# Antibody Fv variants against a helix-turn-helix type 11 domain-containing protein

The target was a helix-turn-helix type 11 domain-containing protein.

Target sequence: MTIKPSKTQTSFLRRLLVAYLIDNDFNTVPKIIDATGMPRRTAQDTIKALHEIEVKIEQSARGEYRITDWGAVNKDWVKNNLRHVCEVLSYLNVEI

Starting Fv, numbered sequentially along each chain: VH: QVQLQESGPGLVKPSETLSLTCTVSGFTQPYASSHWVRQAPGKGLEWLGVISRKGTAKYNTPFTSRLTISVDTSKNQFSLKLSSVTAADTAVYYCARNDEGVIAHWGQGTLVTVSS VL: EIVLTQSPDFQSVTPKEKVTITCRASQSVDDQLHWYQQKPDQSPKLLIKHATELLSGIPSRFSGSGSGTDFTLTINSLEAEDAATYYCQQQTGWPYTFGQGTKLEIK

Predicted structure:
């Protein structure tokens, strides 16, 4: 029996994961879905919510995102903890 | 135009391992995830699992102990191994591929019969 | 696991009639519900994605509606080539699941 993660934990970790993916060539909603298996609306909403953790993004006319400001997020922590993050969220493991 | 083709033995003995390969061509979305789906004779579709281009897989719950999906991007192939098969595993096996995040491209399917 | 229950399981219909197939999810799947057509001895074919989006090349007599838990596939004026089994499929989380199927036959 696994302890269910809180909505606060999952919301925060999901934003970290999506920011990481955008910065690593999974920079459209379809690519994020393919990488993780997350629902389409969840991916869209998480992208919209990145500003809430002070991560700034830009979107091209072709729907491609890029990170313009990481704010306080430690990119190395996200990279080094991808397995844990994906396990908590029950997504595909994107660790290489 | 994306094309998928299943290959592998059509007859497998009980308790052995069912092994199939899917070859993919004509794709323009190299990051698309790939799926295995099966259909027992006269029955509905059953999703078995998915694999990402990076080799990370998820499996349907009943298959987590018996199923392995793998990918060989250098050959544009992904494969299925299902161990300890029984007659209940007799089915048409389809490989499939996402298009913009939705399962859209399917192989023609291959019948695998589990019989002594 | 999210269970998709289709209704009816089977229907014998006359050409030109309107056909309605329903899919009910055991919990909300938002708009992550897709419809497939499978003709005898053929692979499934994606008809509608995200509940309502008709794929290019699919006849306009097909339409989809609904969100959340209750979804409908409609064939406005049935043609003989529409004889097939229809499946709904959800992808809101693991595992992905299909409905049990609805088989349409032509009288």

None of these binders was made or assayed, so all structures and binding effects are predictions.

## Heavy-chain V50->F and A57->F

Heavy-chain V50 and A57, both in slight contact with target L92, became phenylalanines. Under these substitutions, predicted binding was worse, and the starting design remained the current lead. The mutant had no reliable pose, possibly because two rings crowded the space beside L92.

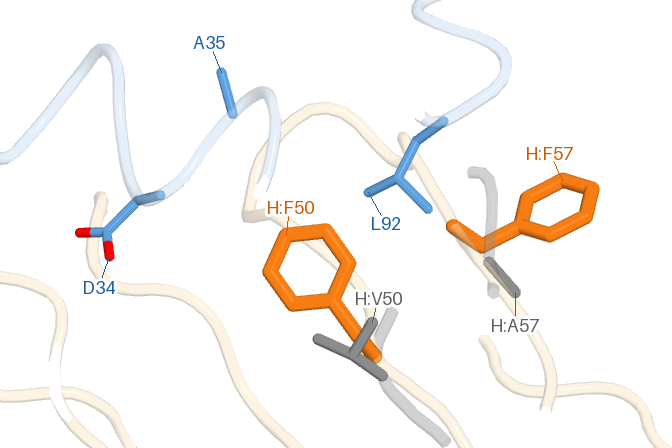
Heavy-chain V50->F and A57->F, with old side chains gray, new ones orange, and target D34, A35 and L92 blue. Only one of the repeated predictions is pictured each time, with dashes for its possible hydrogen bonds; some don't hold up in repeat predictions, and the text doesn't count them.

## Heavy-chain A32->Y and light-chain W94->L

Heavy-chain A32 grazed target D34, while light-chain W94 lay against target G37 and L92 and hydrogen-bonded to the S90 backbone. Against this mutant, the current lead was predicted to remain the better binder. The new complex was too uncertain to interpret, though losing the tryptophan's contacts was a plausible cost.

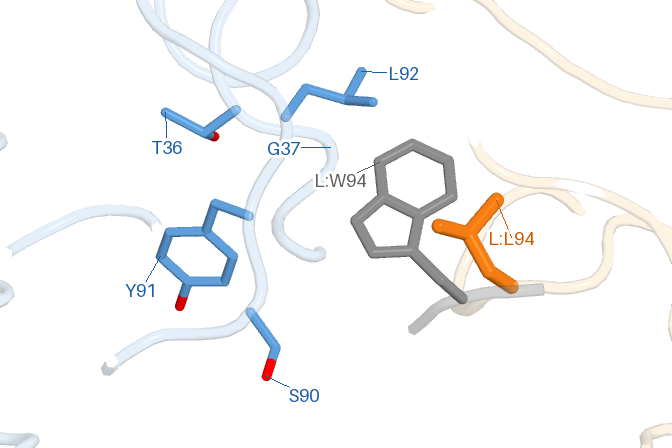
Light-chain W94->L with target G37, S90 and L92.

## Heavy-chain K58->R and G101->A

Heavy-chain K58 rested on target L92, and heavy-chain G101 lightly touched target P30, I33 and D34. The takeaway for this pair was that computed binding deteriorated. Both substitutions added bulk, but no dependable pose showed whether either had run out of room.

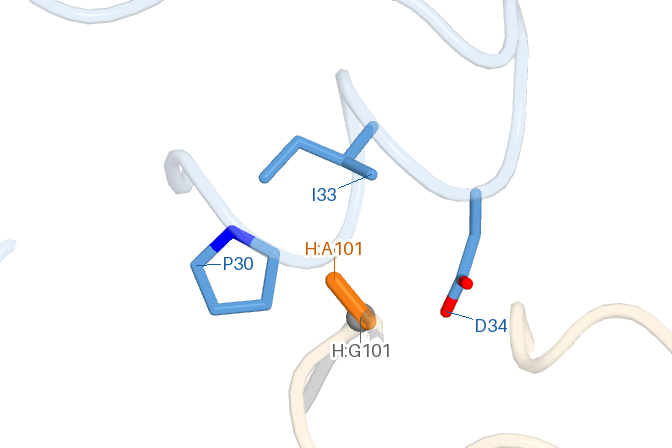
Heavy-chain G101->A laid onto the earlier design's pose, with target P30, I33 and D34.

## Heavy-chain K54->S and light-chain D31->W

Heavy-chain K54 contacted target I96, and light-chain D31 formed salt bridges with target R40 and R41. With serine and tryptophan in their places, modelled binding was worse. The mutant could not be placed with confidence, and the bulky tryptophan may have fitted poorly beside the arginines.

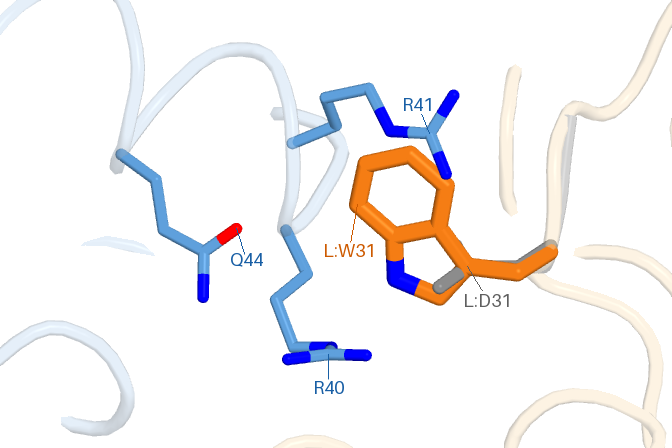
Light-chain D31->W laid onto the earlier design's pose, with target R40, R41 and Q44.

## Light-chain Q32->D

Light-chain Q32, in CDR-L1, sat against target P39 and R40 and hydrogen-bonded to the R40 backbone. With aspartate there, the current lead was predicted to be far outperformed, and the mutant replaced it.

D32 kept the P39 contact and the hydrogen bond. Heavy-chain S33 and E100 gained backbone hydrogen bonds with target D34, and heavy-chain V50 settled against target L92, although E100 left target P30. A negative charge probably suited the neighbourhood of target R40 and R41 better than a neutral amide.

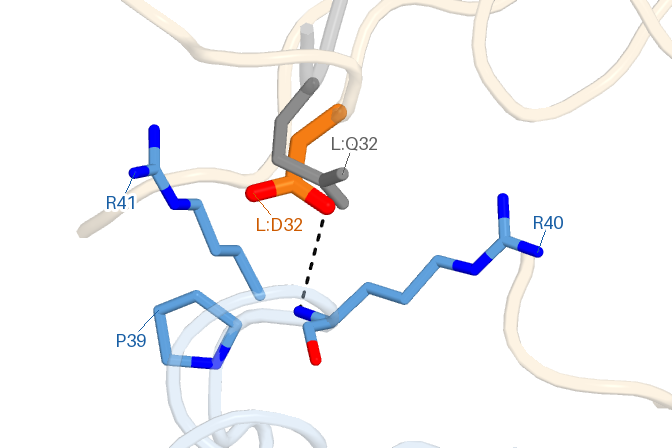
Light-chain Q32->D with target P39, R40 and R41.

## Heavy-chain S33->F and K54->D

Heavy-chain S33 hydrogen-bonded to the backbone of target D34, while heavy-chain K54 now only brushed target N93 and E95. The upshot was that predicted binding deteriorated sharply. F33 spread over target D34 through G37 and L92, and D54 gained a salt bridge to target R83 and a hydrogen bond to N93. These additions apparently could not offset replacing a small hydrogen-bonding residue with a ring.

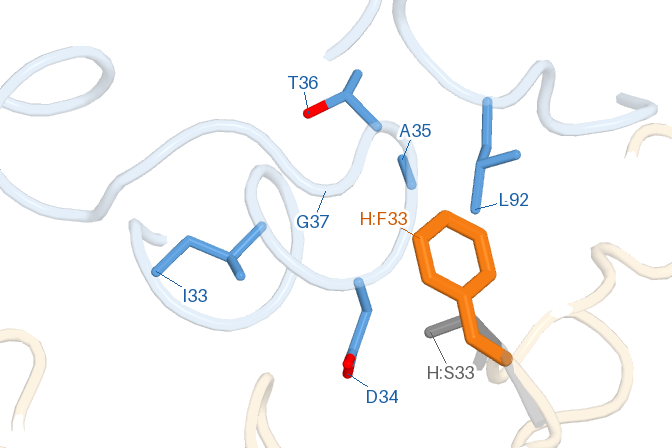
Heavy-chain S33->F with target I33 through G37 and L92.

## Light-chain T92->D and Y96->D

In CDR-L3, light-chain T92 skimmed target P39 and light-chain Y96 skimmed target G37. Under the two aspartate substitutions, computed binding was far worse. No trustworthy pose emerged, but burying charge near proline and glycine, which offer no countercharge, may have been costly.

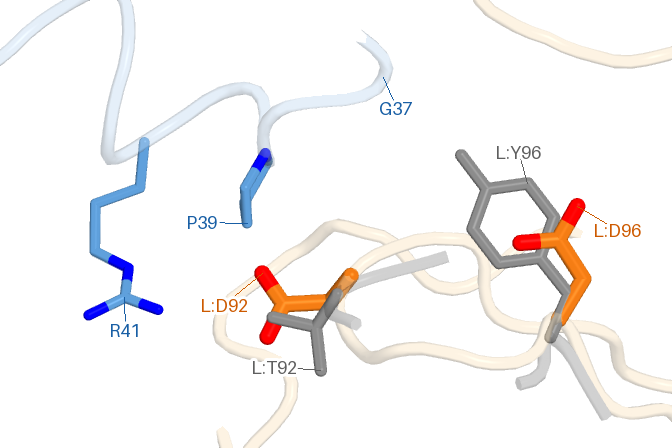
Light-chain T92->D and Y96->D with target G37, P39 and R41.

## Light-chain Y96->T

Light-chain Y96, with its marginal contact to target G37, was replaced alone. The current lead was predicted to stay the better binder by a wide margin. T96 made no stable target contact, light-chain W94 lost target G37, heavy-chain V50 lost target L92, and heavy-chain S33 lost its backbone-to-backbone bond with target D34. Heavy-chain E100 regained target P30. The scattered losses suggested that the tyrosine supported neighbouring interface residues.

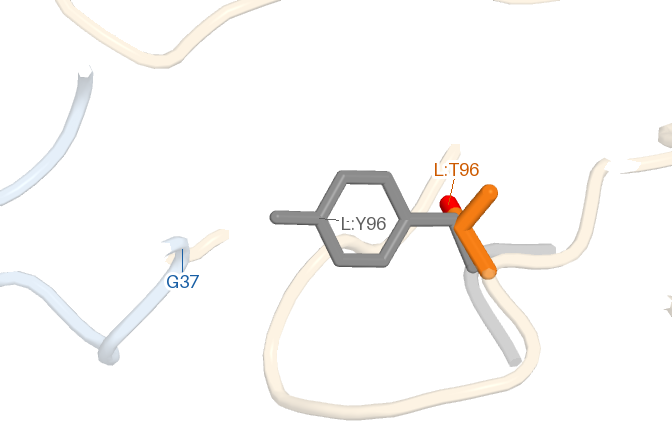
Light-chain Y96->T with target G37.

## Heavy-chain S52->T

Heavy-chain S52, in CDR-H2, contacted target L92 and hydrogen-bonded to the N93 backbone. The takeaway for threonine was that modelled binding held about steady, and the substitution was not kept. T52 only grazed target D34, A35 and L92. Heavy-chain V50 lost L92, the bonds to D34 rearranged, and heavy-chain E100 regained target P30, perhaps offsetting the losses.

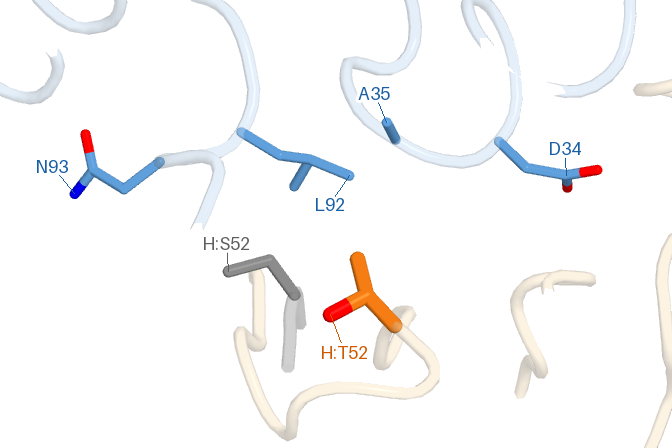
Heavy-chain S52->T with target D34, A35, L92 and N93.

## Heavy-chain K54->S and T56->S

Heavy-chain K54 lay loosely by target N93 and E95, while heavy-chain T56 contacted target L92 and bonded to the N93 backbone. With serine at both positions, predicted binding was better, and this mutant became the current lead.

S54 remained peripheral, while S56 kept the threonine's interactions and also packed against N93. Heavy-chain K58 and E100 gained target L92 and P30 respectively, heavy-chain Y31 and V50 lost target F26 and L92, and heavy-chain S33 rearranged its bonding to target D34. Smaller side chains may have let CDR-H2 seat more easily, though neither substitution was isolated.

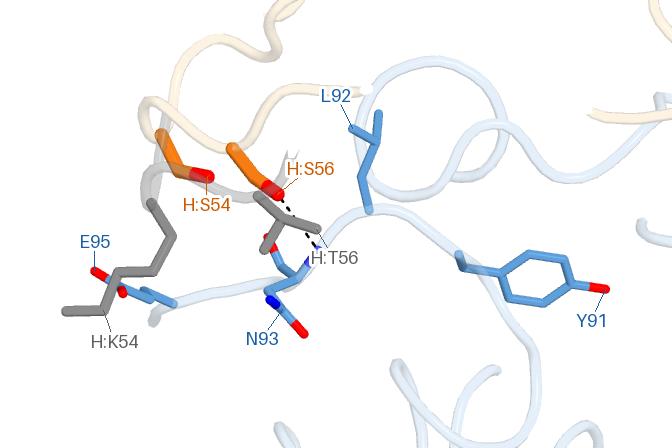
Heavy-chain T56->S and K54->S with target Y91, L92, N93 and E95.

## Heavy-chain S52->N and light-chain T92->R

Heavy-chain S52 now made only glancing contact with target D34, A35 and L92, as did light-chain T92 with target P39. The mutant was predicted to outperform the current lead, and both substitutions were carried forward.

N52 hydrogen-bonded to the backbones of target A35 and N93 and lay against L92. Light-chain R92 covered target P39 and hydrogen-bonded to T42. Heavy-chain V50 regained target L92, and heavy-chain S54 reached target V94 and the E95 backbone. Either the amide bridging two target segments or the arginine's longer reach could have supplied the gain.

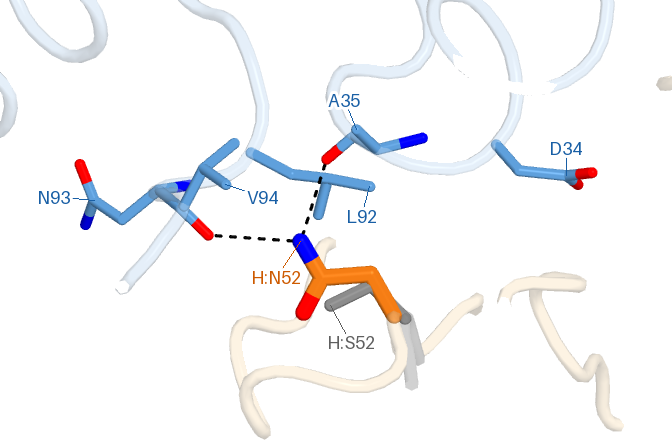
Heavy-chain S52->N with target A35, L92, N93 and V94.

## Heavy-chain N52->S and light-chain R92->E

Heavy-chain N52, which bridged target A35 and N93, reverted to serine, and light-chain R92, which engaged target P39 and T42, became glutamate. In short, computed binding deteriorated. S52 made only faint contacts, E92 kept P39 without the T42 bond, and the recent gains at heavy-chain V50 and S54 disappeared. The lost hydrogen bonds were the likely cause.

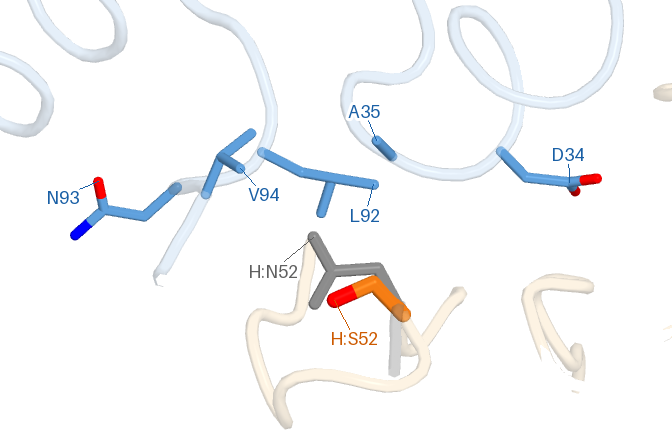
Heavy-chain N52->S with target A35, L92, N93 and V94.

## Heavy-chain G101->F and light-chain W94->Y

Heavy-chain G101 bordered target P30, I33 and D34, and light-chain W94 engaged target G37, L92 and the S90 backbone. Under these substitutions, expected binding was far worse. No credible pose was obtained. Phenylalanine may have collided with the target helix, or tyrosine may have failed to reproduce the indole's contacts.

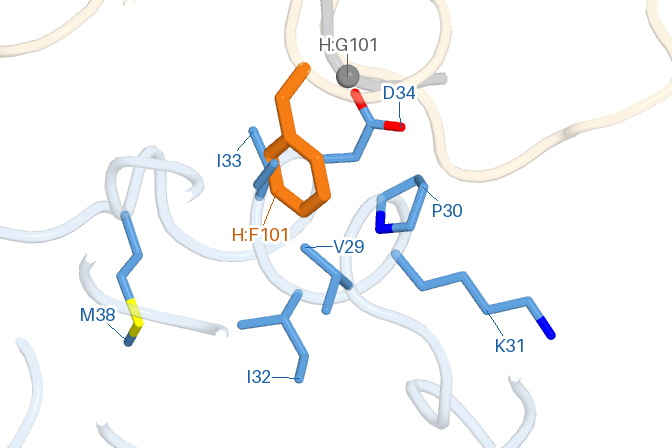
Heavy-chain G101->F laid onto the earlier design's pose, with target V29 through D34 and M38.

## Light-chain D32->E

Light-chain D32 by now touched target P39, R40 and R41 only lightly. With glutamate there, the current lead was roughly matched in predicted binding, so aspartate stayed. E32 lay against P39 and R40 and bonded to the backbones of R40 and R41, while light-chain R92 lost its bond to target T42. Charge seemed to matter more here than length.

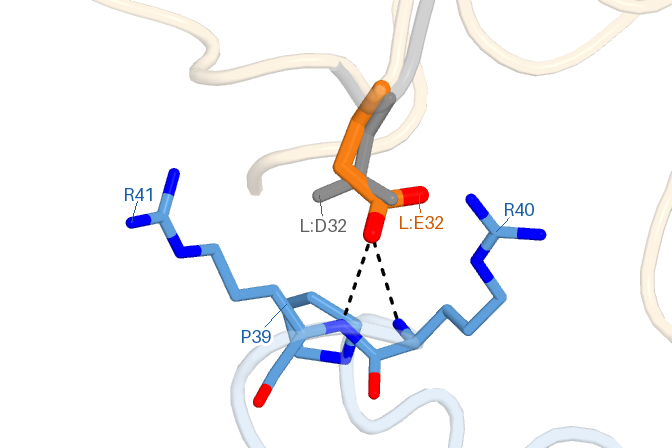
Light-chain D32->E with target P39, R40 and R41.

## Light-chain D32->W and H50->D

Light-chain D32 sat at the edge of target P39 through R41, and light-chain H50 lay against and hydrogen-bonded to target R40. The takeaway was that modelled binding deteriorated greatly. W32 contacted target I33 and M38 through R40, and D50 formed a salt bridge with R40. However, light-chain E53 lost its own bridge to R40, and heavy-chain S54 and E100 lost packing against target E95 and P30. The ring probably disturbed the fit, while the new bridge merely replaced another.

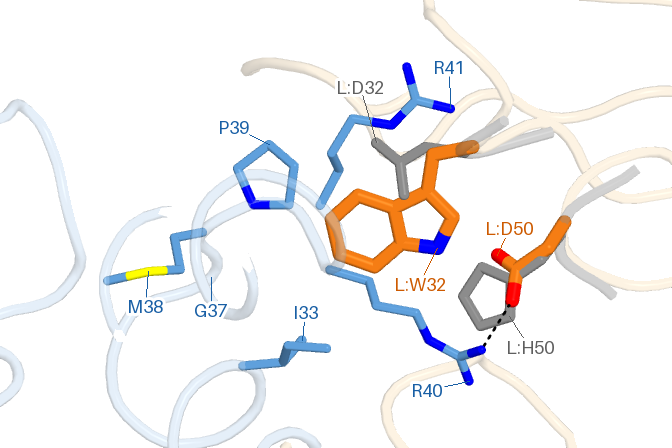
Light-chain D32->W and H50->D with target I33 and G37 through R41.

## Heavy-chain S33->F and S56->R

Heavy-chain S33 hydrogen-bonded with target D34, while heavy-chain S56 contacted target L92 and N93 and bonded to the N93 backbone. With both serines replaced, predicted binding was far worse. F33 again traded hydrogen bonds for broad contact, R56 lost the backbone bond and approached target R83, and heavy-chain V50 lost target L92. Charge repulsion may have compounded the missing bonds.

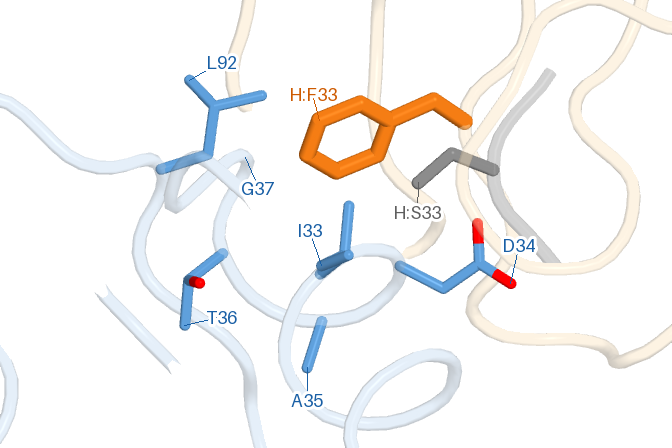
Heavy-chain S33->F with target I33 through G37 and L92.

## Heavy-chain N52->Q and light-chain D31->R

Heavy-chain N52 linked the backbones of target A35 and N93, and light-chain D31 paired with target R40 and R41. The current lead was computed to remain much the better binder. The mutant's pose was unresolved. Glutamine may have been too long for the backbone bridge, though a cost from the added arginine could not be excluded.

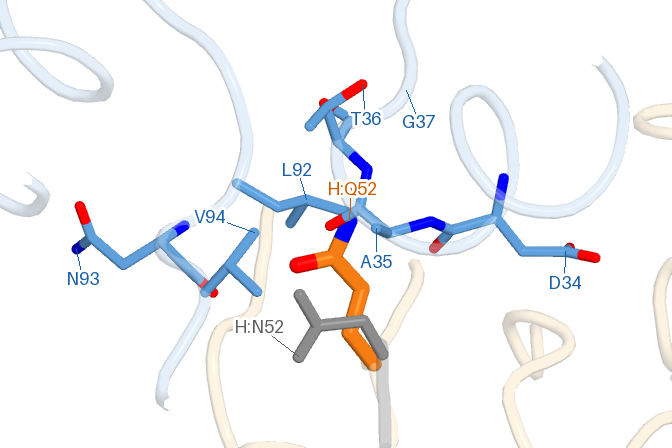
Heavy-chain N52->Q laid onto the earlier design's pose, with target A35, L92 and N93.

## Light-chain D31->K

Light-chain D31, salt-bridged to target R40 and R41, became lysine. The upshot was that predicted binding held about steady, and the current lead was retained. The lysine made no lasting target contact, but light-chain D30 picked up a salt bridge with R41, which probably cushioned the charge reversal.

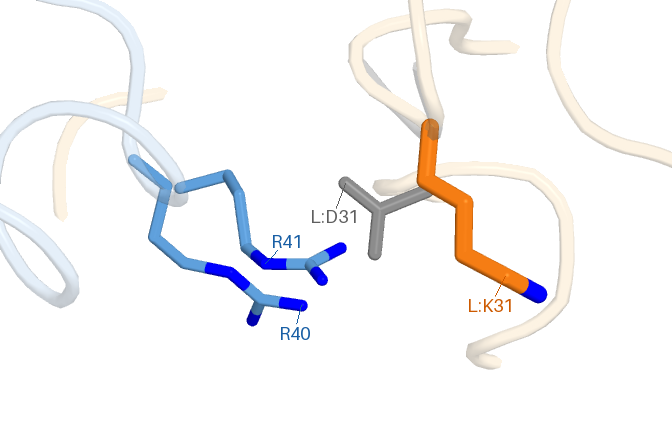
Light-chain D31->K with target R40 and R41.

## Final design and the target's preferences

The best design carried heavy-chain S52->N, K54->S and T56->S with light-chain Q32->D and T92->R. It had a confidently modelled interface and was predicted to bind far better than the start.

Final sequences: VH: QVQLQESGPGLVKPSETLSLTCTVSGFTQPYASSHWVRQAPGKGLEWLGVINRSGSAKYNTPFTSRLTISVDTSKNQFSLKLSSVTAADTAVYYCARNDEGVIAHWGQGTLVTVSS VL: EIVLTQSPDFQSVTPKEKVTITCRASQSVDDDLHWYQQKPDQSPKLLIKHATELLSGIPSRFSGSGSGTDFTLTINSLEAEDAATYYCQQQRGWPYTFGQGTKLEIK

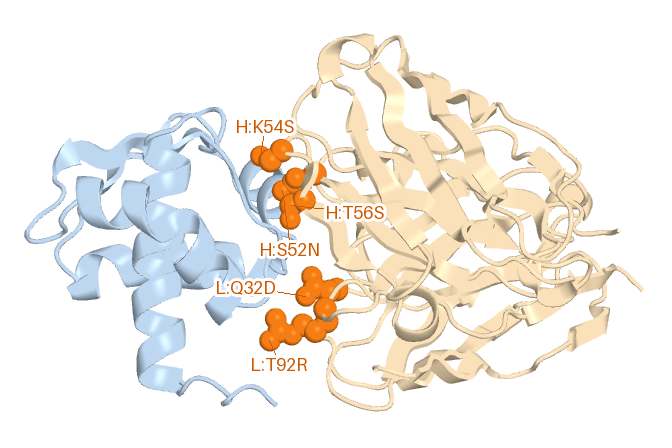
The final complex, with the target pale blue, the binder pale orange and side chains that differ from the start as orange spheres.

Around target P39 through T42, the predictions favored an acid, aspartate or glutamate, at light-chain position 32, the only site where a lone substitution gave a large gain. Light-chain H50 and E53 held target R40, and light-chain R92 reached target T42. The salt bridges of light-chain D31 appeared replaceable with another acid next door.

Along target D34, A35 and L92 through E95, the predictions favored compact polar residues that bond to backbone: heavy-chain S33, N52, S54 and S56, although these preferences came from paired substitutions. Heavy-chain N98 added a hydrogen bond to target D34, while heavy-chain V50 and K58 and light-chain W94 surrounded target L92.

The predictions also favored keeping light-chain W94 and Y96 and heavy-chain G101, even though the last two hardly touched the target. Mutants with large rings at heavy-chain 33 or light-chain 32, or longer side chains at heavy-chain 52 or 56, ranked far lower, so the models argued against adding bulk at these positions.